# Mutating a nanobody against a bacterial glycosyltransferase 2-like protein

The target is a bacterial glycosyltransferase 2-like domain-containing protein, or possibly one domain of it: MRVGLVEPKISIIIPVYNVERYLRECLDSVVNQTLKDIEIICVNDGSTDGSPSILKDYASQDDRIVVINKKS

The starting binder is a nanobody (VHH): QVKLEESGGGSVQAGGSLRLSCAASGHKYEDVRMGWFRQVPGKEREGVARIDTNSGGRWYADSVRDRFTISQDNAKNTVYLQMNSLKLEDTAIYYCTLREYDIDFYTLSHIVWGQGTQVTVSS

The predicted pose of the binder on its target:
Amino acid sequence: MRVGLVEPKISIIIPVYNVERYLRECLDSVVNQTLKDIEIICVNDGSTDGSPSILKDYASQDDRIVVINKKS
Amino acid sequence: QVKLEESGGGSVQAGGSLRLSCAASGHKYEDVRMGWFRQVPGKEREGVARIDTNSGGRWYADSVRDRFTISQDNAKNTVYLQMNSLKLEDTAIYYCTLREYDIDFYTLSHIVWGQGTQVTVSS
């Protein structure tokens, strides 16, 4: 069972732009690392590929993931 | 100063429904996470549901998935928690929460907590 975060110890910021080919591997690495009390802030900088769909899928399964779609 | 105004709590028989509301004011940024935690006296607070106002992304705790629905209005200042098929174990104090994200300066607020609203489910 995933635990919702009250006060994360570390916030990780991941900029995302047209990285659908690599994004799942990157997110898997971050969500599975040993420090679990983290916040993962994914900033989507206007991706036009499958990146936004991947982000949405991961965020729906993990409370630690925050998706911010940047307006440019 | 961010302020949260909760409403909609109360008592209901098992199998019933309640709808919680939380109106937020005073936050500075578009990008906020709003949601609900609950606490049974003597136990730790647990996350129930949250919505990210920028993306519309939602998350639910496994214990409430498929029974509770979180939503926001078009103005993104009010969130709702529709609680259906309520069980005795859903009895708790429900707290609205808000966290601001300022990605330009990488500044994160502490979580702001509402005053709490009692939800009591009886048989």

Numbering is sequential along each chain and follows no antibody scheme. Every structure and effect on binding described here is a computational prediction, not a measurement.

The site combines hydrophobic strand residues with acidic side chains. In the binder's third binding loop, CDR3, Y101, I103, Y106 and L108 together cover target I13, I41, V66 and I68, while R99 forms a salt bridge with target E39. Binder R33 in CDR1 and R50 in CDR2 pair with target D63 and hydrogen-bond to nearby backbone. Binder W59 rests against target D62 and D63.

Each round mutates the current lead, initially this starting design, and is compared with it.

## Round 1: D104E/F105R/S109R

With D104E/F105R/S109R installed, the nanobody is predicted to be a superior binder and becomes the current lead. None of these CDR3 positions has a steady contact beforehand, and afterward only R105 grazes target I13. Binder R65 gains a hydrogen bond to the backbone of target S60, but the mutated residues' own contacts do not explain the improvement.

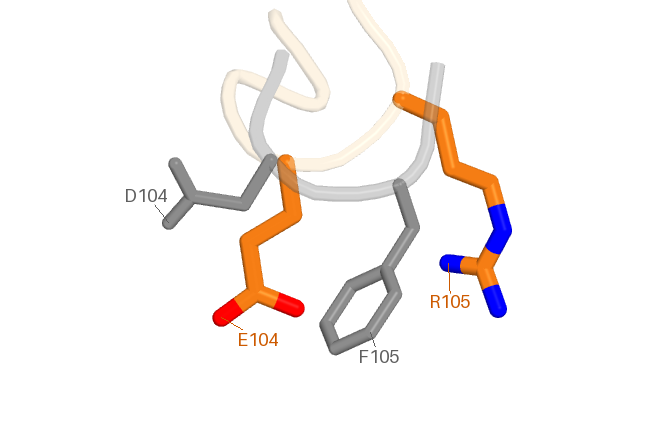
D104E and F105R, with old side chains in gray and new ones in orange; target residues, otherwise blue, are too distant to appear. Throughout, dashed lines are the polar contacts of just the one model drawn; the text counts only contacts that most of the models share.

## Round 2: G56I/R105F/Y106V

G56I/R105F/Y106V is expected to weaken binding, so the lead stands. I56 in CDR2 gains contact with target K56 and V67. However, V106 gives up the tyrosine's packing against target I13 and V43, and F105 loses the arginine's light touch. The CDR3 losses may outweigh the gain.

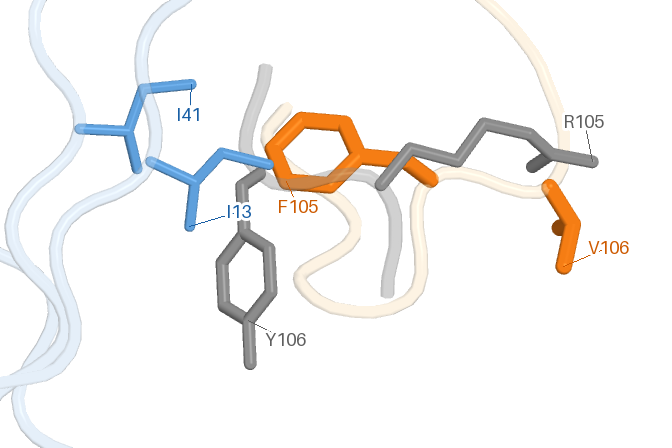
Y106V and R105F near target I13 and I41, with the old binder overlaid on the new pose.

## Round 3: G56A/R99D/Y101E

What G56A/R99D/Y101E does to predicted binding is weaken it greatly, and it is dropped. The variant cannot be placed reliably on the target. D99 puts an acid where arginine pairs with target E39, and E101 puts a charge where a ring covers target V66 and I68. Charge repulsion and lost hydrophobic packing are both plausible causes.

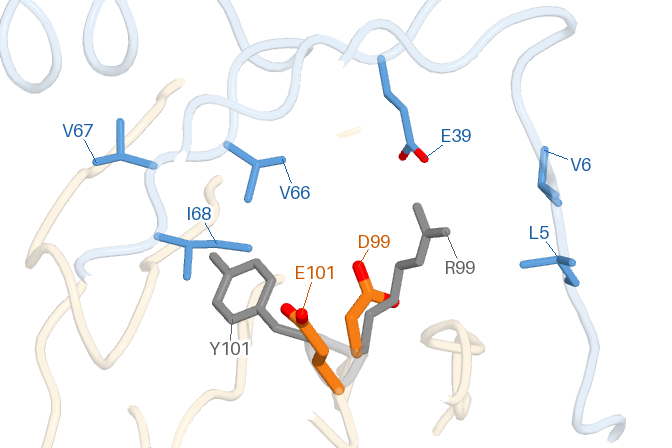
Y101E and R99D on the earlier pose, near target E39, V66 and I68.

## Round 4: R99K/I103L/R105W

Next comes R99K/I103L/R105W; modelled binding drops, and the lead stays. K99 keeps the salt bridge to target E39, L103 adds target V43 and K70 to its contact with I68, and W105 finds no steady partner. The binder adopts a different orientation, so richer contacts at one position need not mean a better interface overall.

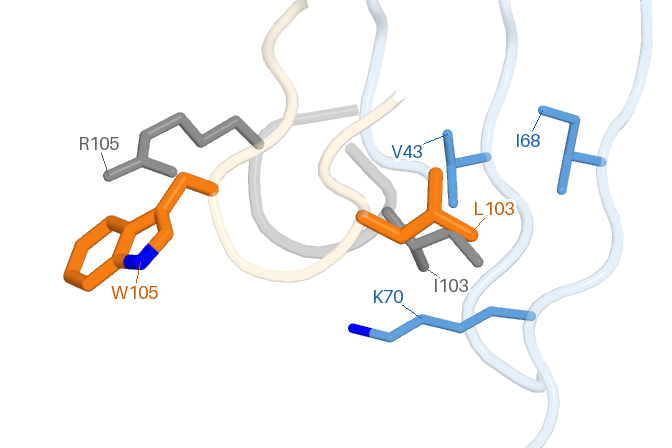
I103L and R105W with target V43, I68 and K70, the old binder overlaid on the new pose.

## Round 5: R50S/S55Y/R58I

With R50S/S55Y/R58I installed, the nanobody is predicted to be a far inferior binder and is set aside. No dependable complex emerges. Serine cannot reproduce R50's salt bridge to target D63 and is probably too short for its backbone hydrogen bonds. The other CDR2 mutations, including a bulky tyrosine beside target V67, may also contribute.

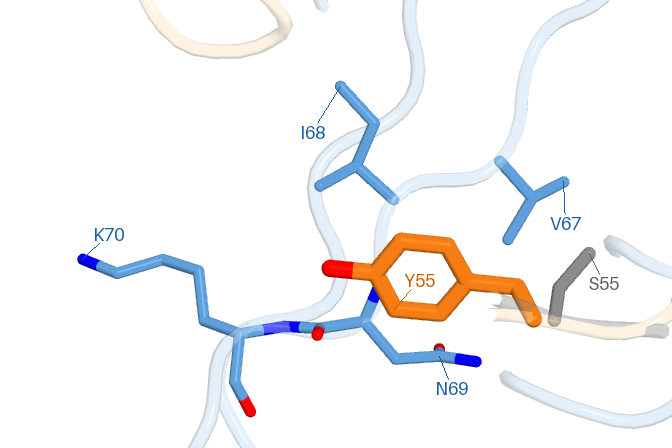
S55Y on the earlier pose, beside target V67 through K70.

## Round 6: E30I/W59F/R105G

E30I/W59F/R105G is expected to weaken binding sharply and is not kept. Its placement is uncertain, but the mutations remove E30's salt bridge with target K71 and shrink the ring lying against target Q61 through D63. Glycine may also loosen CDR3.

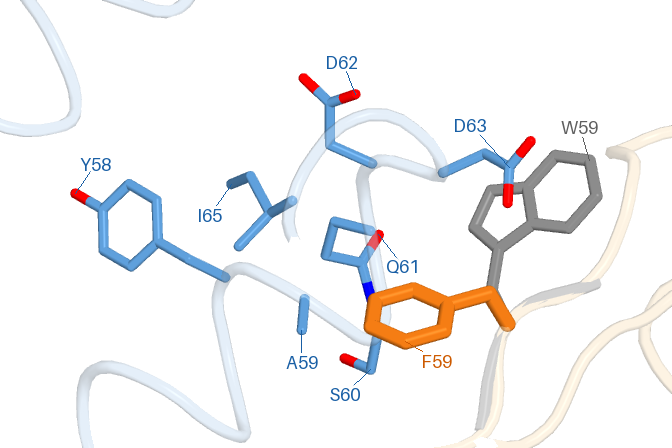
W59F on the earlier pose, near target Q61, D62 and D63.

## Round 7: I103V/Y106S/I111V

What I103V/Y106S/I111V does to computed binding is strengthen it, giving a new lead. V103 meets target K70 as well as I68, and S106 retains target I13 while losing V43. V111 only brushes target V6, which framework W113 now contacts. Position 106 evidently tolerates a small residue, so losing the ring is unlikely to explain round 2 by itself.

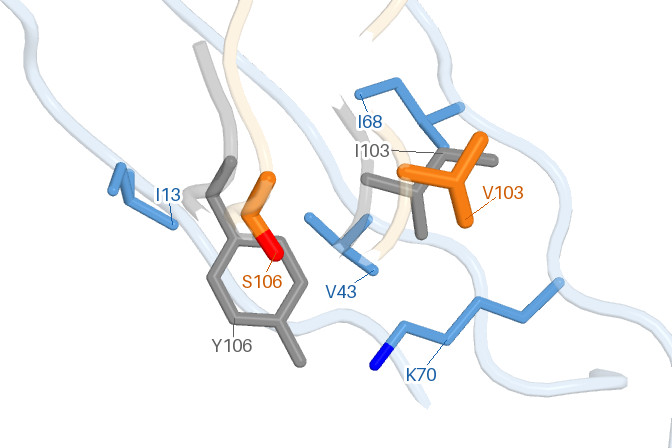
Y106S and I103V beside target I13, V43, I68 and K70.

## Round 8: D31N/T107L/L108P

This round tries D31N/T107L/L108P; predicted binding falls, and the lead is unchanged. P108 trades leucine's contact with target V66 for S11 and I41, while N31 and L107 make only glancing contacts. As the binder moves, Y101 gains a hydrogen bond to target E39, but R50 loses those to the backbone of target A59 and I65. No single mutation can be blamed.

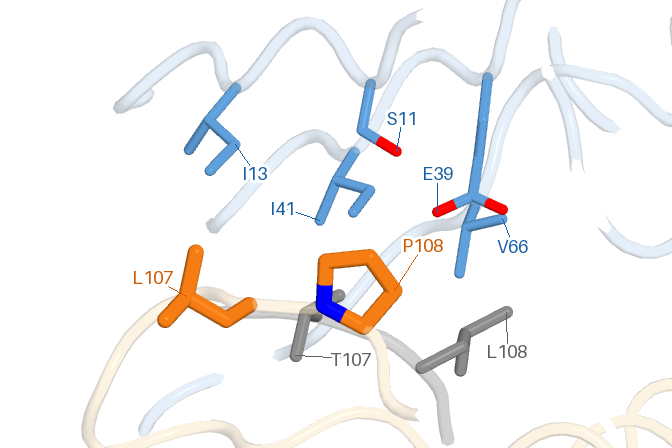
L108P and T107L near target S11, I13, I41 and V66.

## Round 9: R33S/Y101F/V103I

With R33S/Y101F/V103I in place, the design is predicted to bind far more weakly and is discarded. Its bound geometry is unresolved. Isoleucine at 103 is tolerated in earlier leads, so suspicion falls on the loss of R33's bonds to target D63 and I65, or of the Y101 hydroxyl.

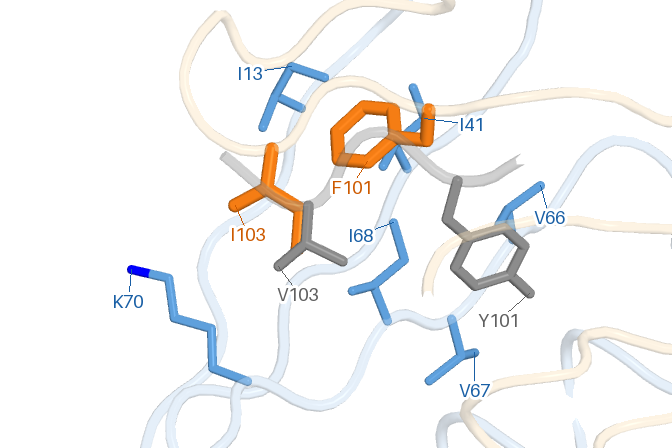
Y101F and V103I near target I41, V66, I68 and K70.

## Round 10: R50K/S55D/R99L

R50K/S55D/R99L is expected to weaken binding severely, so the lead remains. There is no trustworthy structure to inspect. Leucine cannot form R99's salt bridge with target E39, and K50 keeps the charge but lacks arginine's branched array of hydrogen-bond donors. D55 also adds an acid at the interface edge.

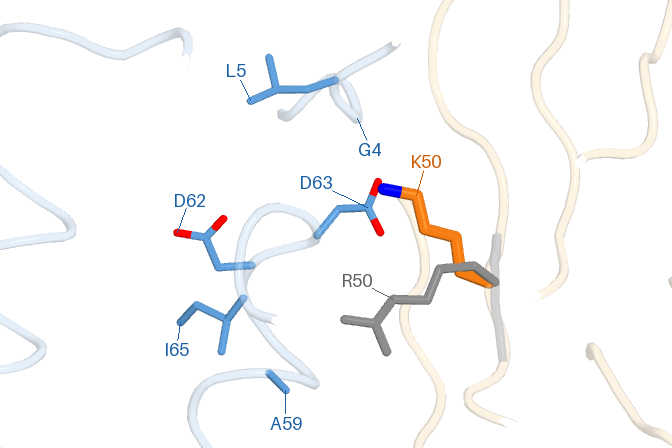
R50K on the earlier pose, near target A59, D63 and I65.

## Round 11: V32R/L108P/V111T

What V32R/L108P/V111T does to predicted binding is strengthen it greatly, and this becomes the current lead. Threonine resembles valine in shape but carries a hydroxyl, and T111 hydrogen-bonds to target E7. P108 again meets target S11 and I41, while R32 has no steady contact. The binder resettles, bringing framework F37 against target E7 and binder D31 against target I68.

Both L108P and the loss of R50's bonds to target A59 and I65 recur from round 8 with the opposite outcome, so neither decides the result alone. Engaging target E7 is a plausible source of the gain, though no variant isolates it.

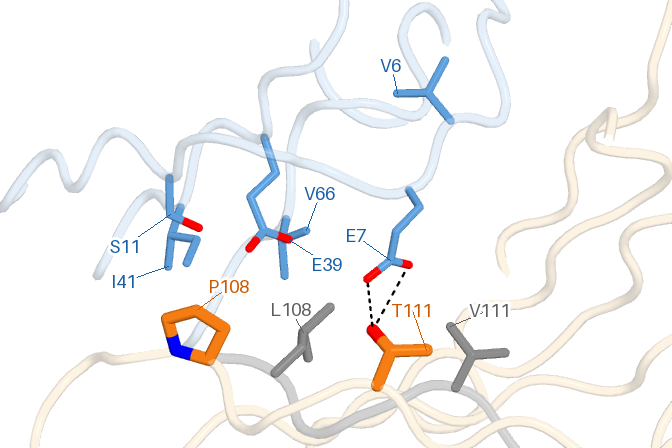
L108P and V111T beside target V6, E7, S11 and I41.

## Round 12: W59N/S106M/P108K

Next is W59N/S106M/P108K; modelled binding drops steeply, and the lead stands. N59 hydrogen-bonds to target D63 but loses tryptophan's contacts with target V3 and A59. K108 only skims the surface that proline covers. Although M106 settles against target I13 and V43, the binder moves and F37 leaves target E7, apparently a poor exchange.

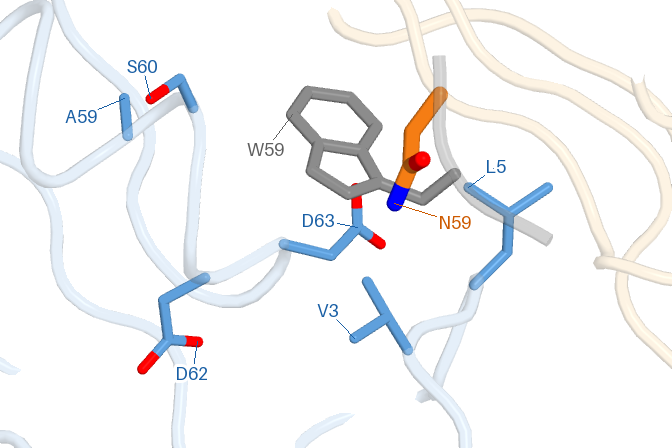
W59N near target V3, A59 and D63.

## Round 13: W59R/V103Q/S106I

With W59R/V103Q/S106I installed, the nanobody is predicted to be a much poorer binder and is not kept. R59 gains a salt bridge with target D63, and I106 covers target I13 and V43. However, polar Q103 loses valine's packing against target I68 and K70, and F37 slides off target L5 and E7. The extra charge pair seems unable to compensate.

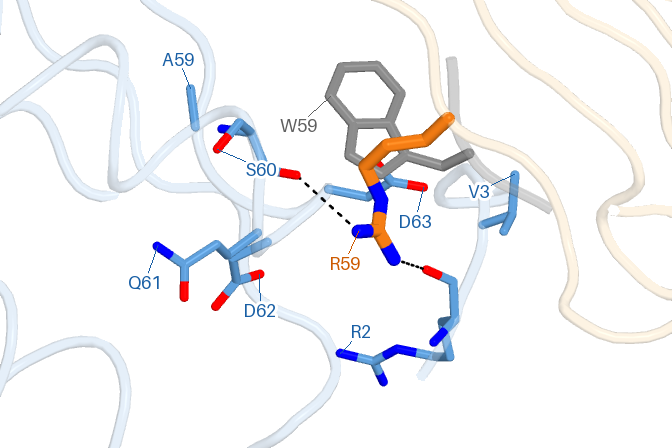
W59R near target V3, S60 and D63.

## Round 14: D31W/R99F/Y101L

D31W/R99F/Y101L is expected to weaken binding greatly and is dropped. No convincing binding mode appears. In the lead, R99 pairs with target E7 and E39, and Y101 hydrogen-bonds to the latter. Hydrophobic replacements probably leave these acids without partners, while W31 may crowd target I68.

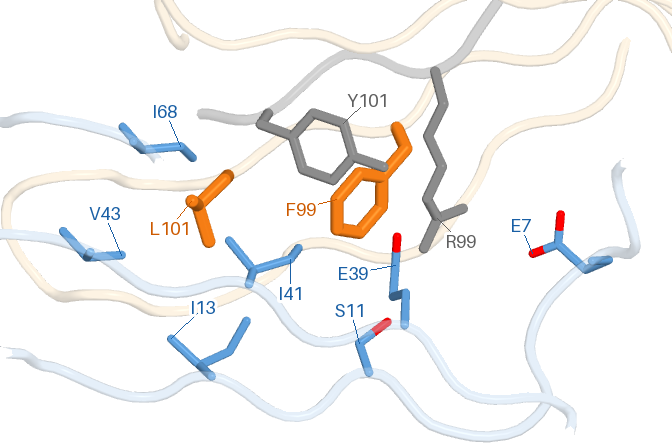
Y101L and R99F near target E7, E39, I41 and I68.

## Round 15: R33V/T107V/T111R

What R33V/T107V/T111R does to computed binding is weaken it sharply, leaving the lead in place. V33 still touches target V66, but its side chain cannot hydrogen-bond to the backbone of target D63 and I65. R111 bonds to the backbone of target V6 instead of to E7, and V107 has no lasting contact. Either disrupted polar anchor could account for the decline.

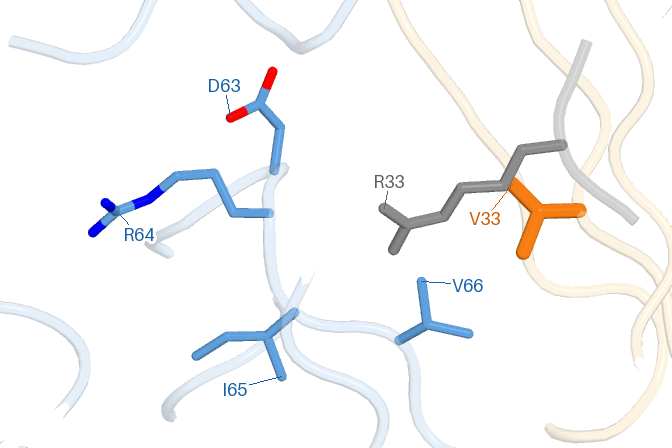
R33V beside target D63 through V66.

## Round 16: R50S/Y101T/T111I

This round tries R50S/Y101T/T111I; predicted binding falls steeply, and the variant is set aside. It has no well-defined position on the target. All three mutations replace a partner of a target acid (D63, E39 and E7, respectively), which probably undermines several anchors at once.

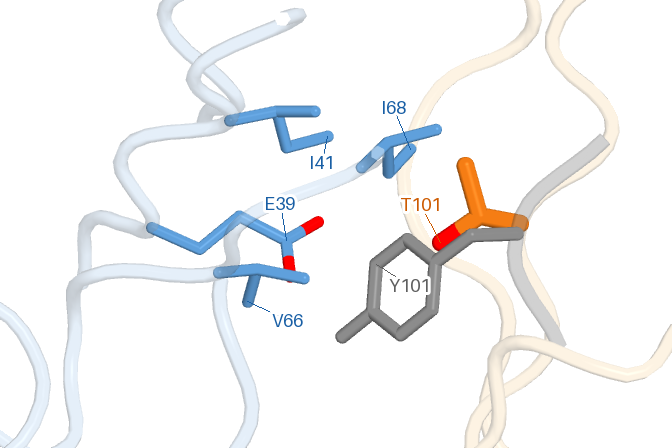
Y101T on the earlier pose, near target E39, I41, V66 and I68.

## Round 17: W59Y/V103A/T111V

With W59Y/V103A/T111V installed, the nanobody is predicted to be an inferior binder, and the lead holds. Y59 keeps target A59 and D63 but loses V3, and the smaller A103 scarcely reaches target I68 and K70. V111 loses the hydrogen bond to target E7, which fits a role for threonine's hydroxyl without proving it.

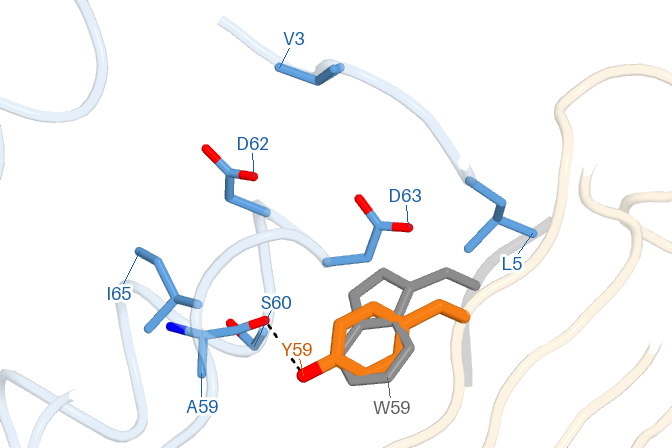
W59Y near target V3, A59 and D63.

## What this target wants from a binder

The best design comes from round 11 and is predicted to bind far better than the start. It carries V32R/I103V/D104E/F105R/Y106S/L108P/S109R/I111T, accumulated in rounds 1, 7 and 11.

Its sequence is: QVKLEESGGGSVQAGGSLRLSCAASGHKYEDRRMGWFRQVPGKEREGVARIDTNSGGRWYADSVRDRFTISQDNAKNTVYLQMNSLKLEDTAIYYCTLREYDVERSTPRHTVWGQGTQVTVSS

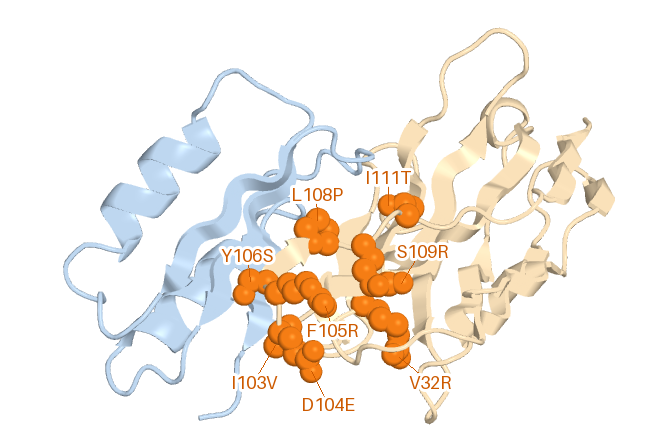
The final complex, with the target pale blue, the binder pale orange and side chains that differ from the start as orange spheres.

The predictions favor polar partners for the target's acids and exposed backbone. Binder R33 bonds to the backbone of target D63 and I65, R50 pairs with target D63, and R99 spans target E7 and E39. Threonine at binder position 111 adds a hydrogen bond to target E7, which framework F37 and W113 also contact.

They also favor close packing. Tyrosine at 101 covers target I41, V66 and I68 while bonding to E39, and tryptophan at 59 reaches from target V3 to D63. Compact valine at 103 suits target I68 and K70, and proline at 108 fits against target S11 and I41, although its value may depend on accompanying mutations.

Because mutations come in groups, these preferences are inferences. The predictions argue against removing the anchoring arginines, shrinking the rings at 59 and 101, or gaining one local contact at the expense of several established ones.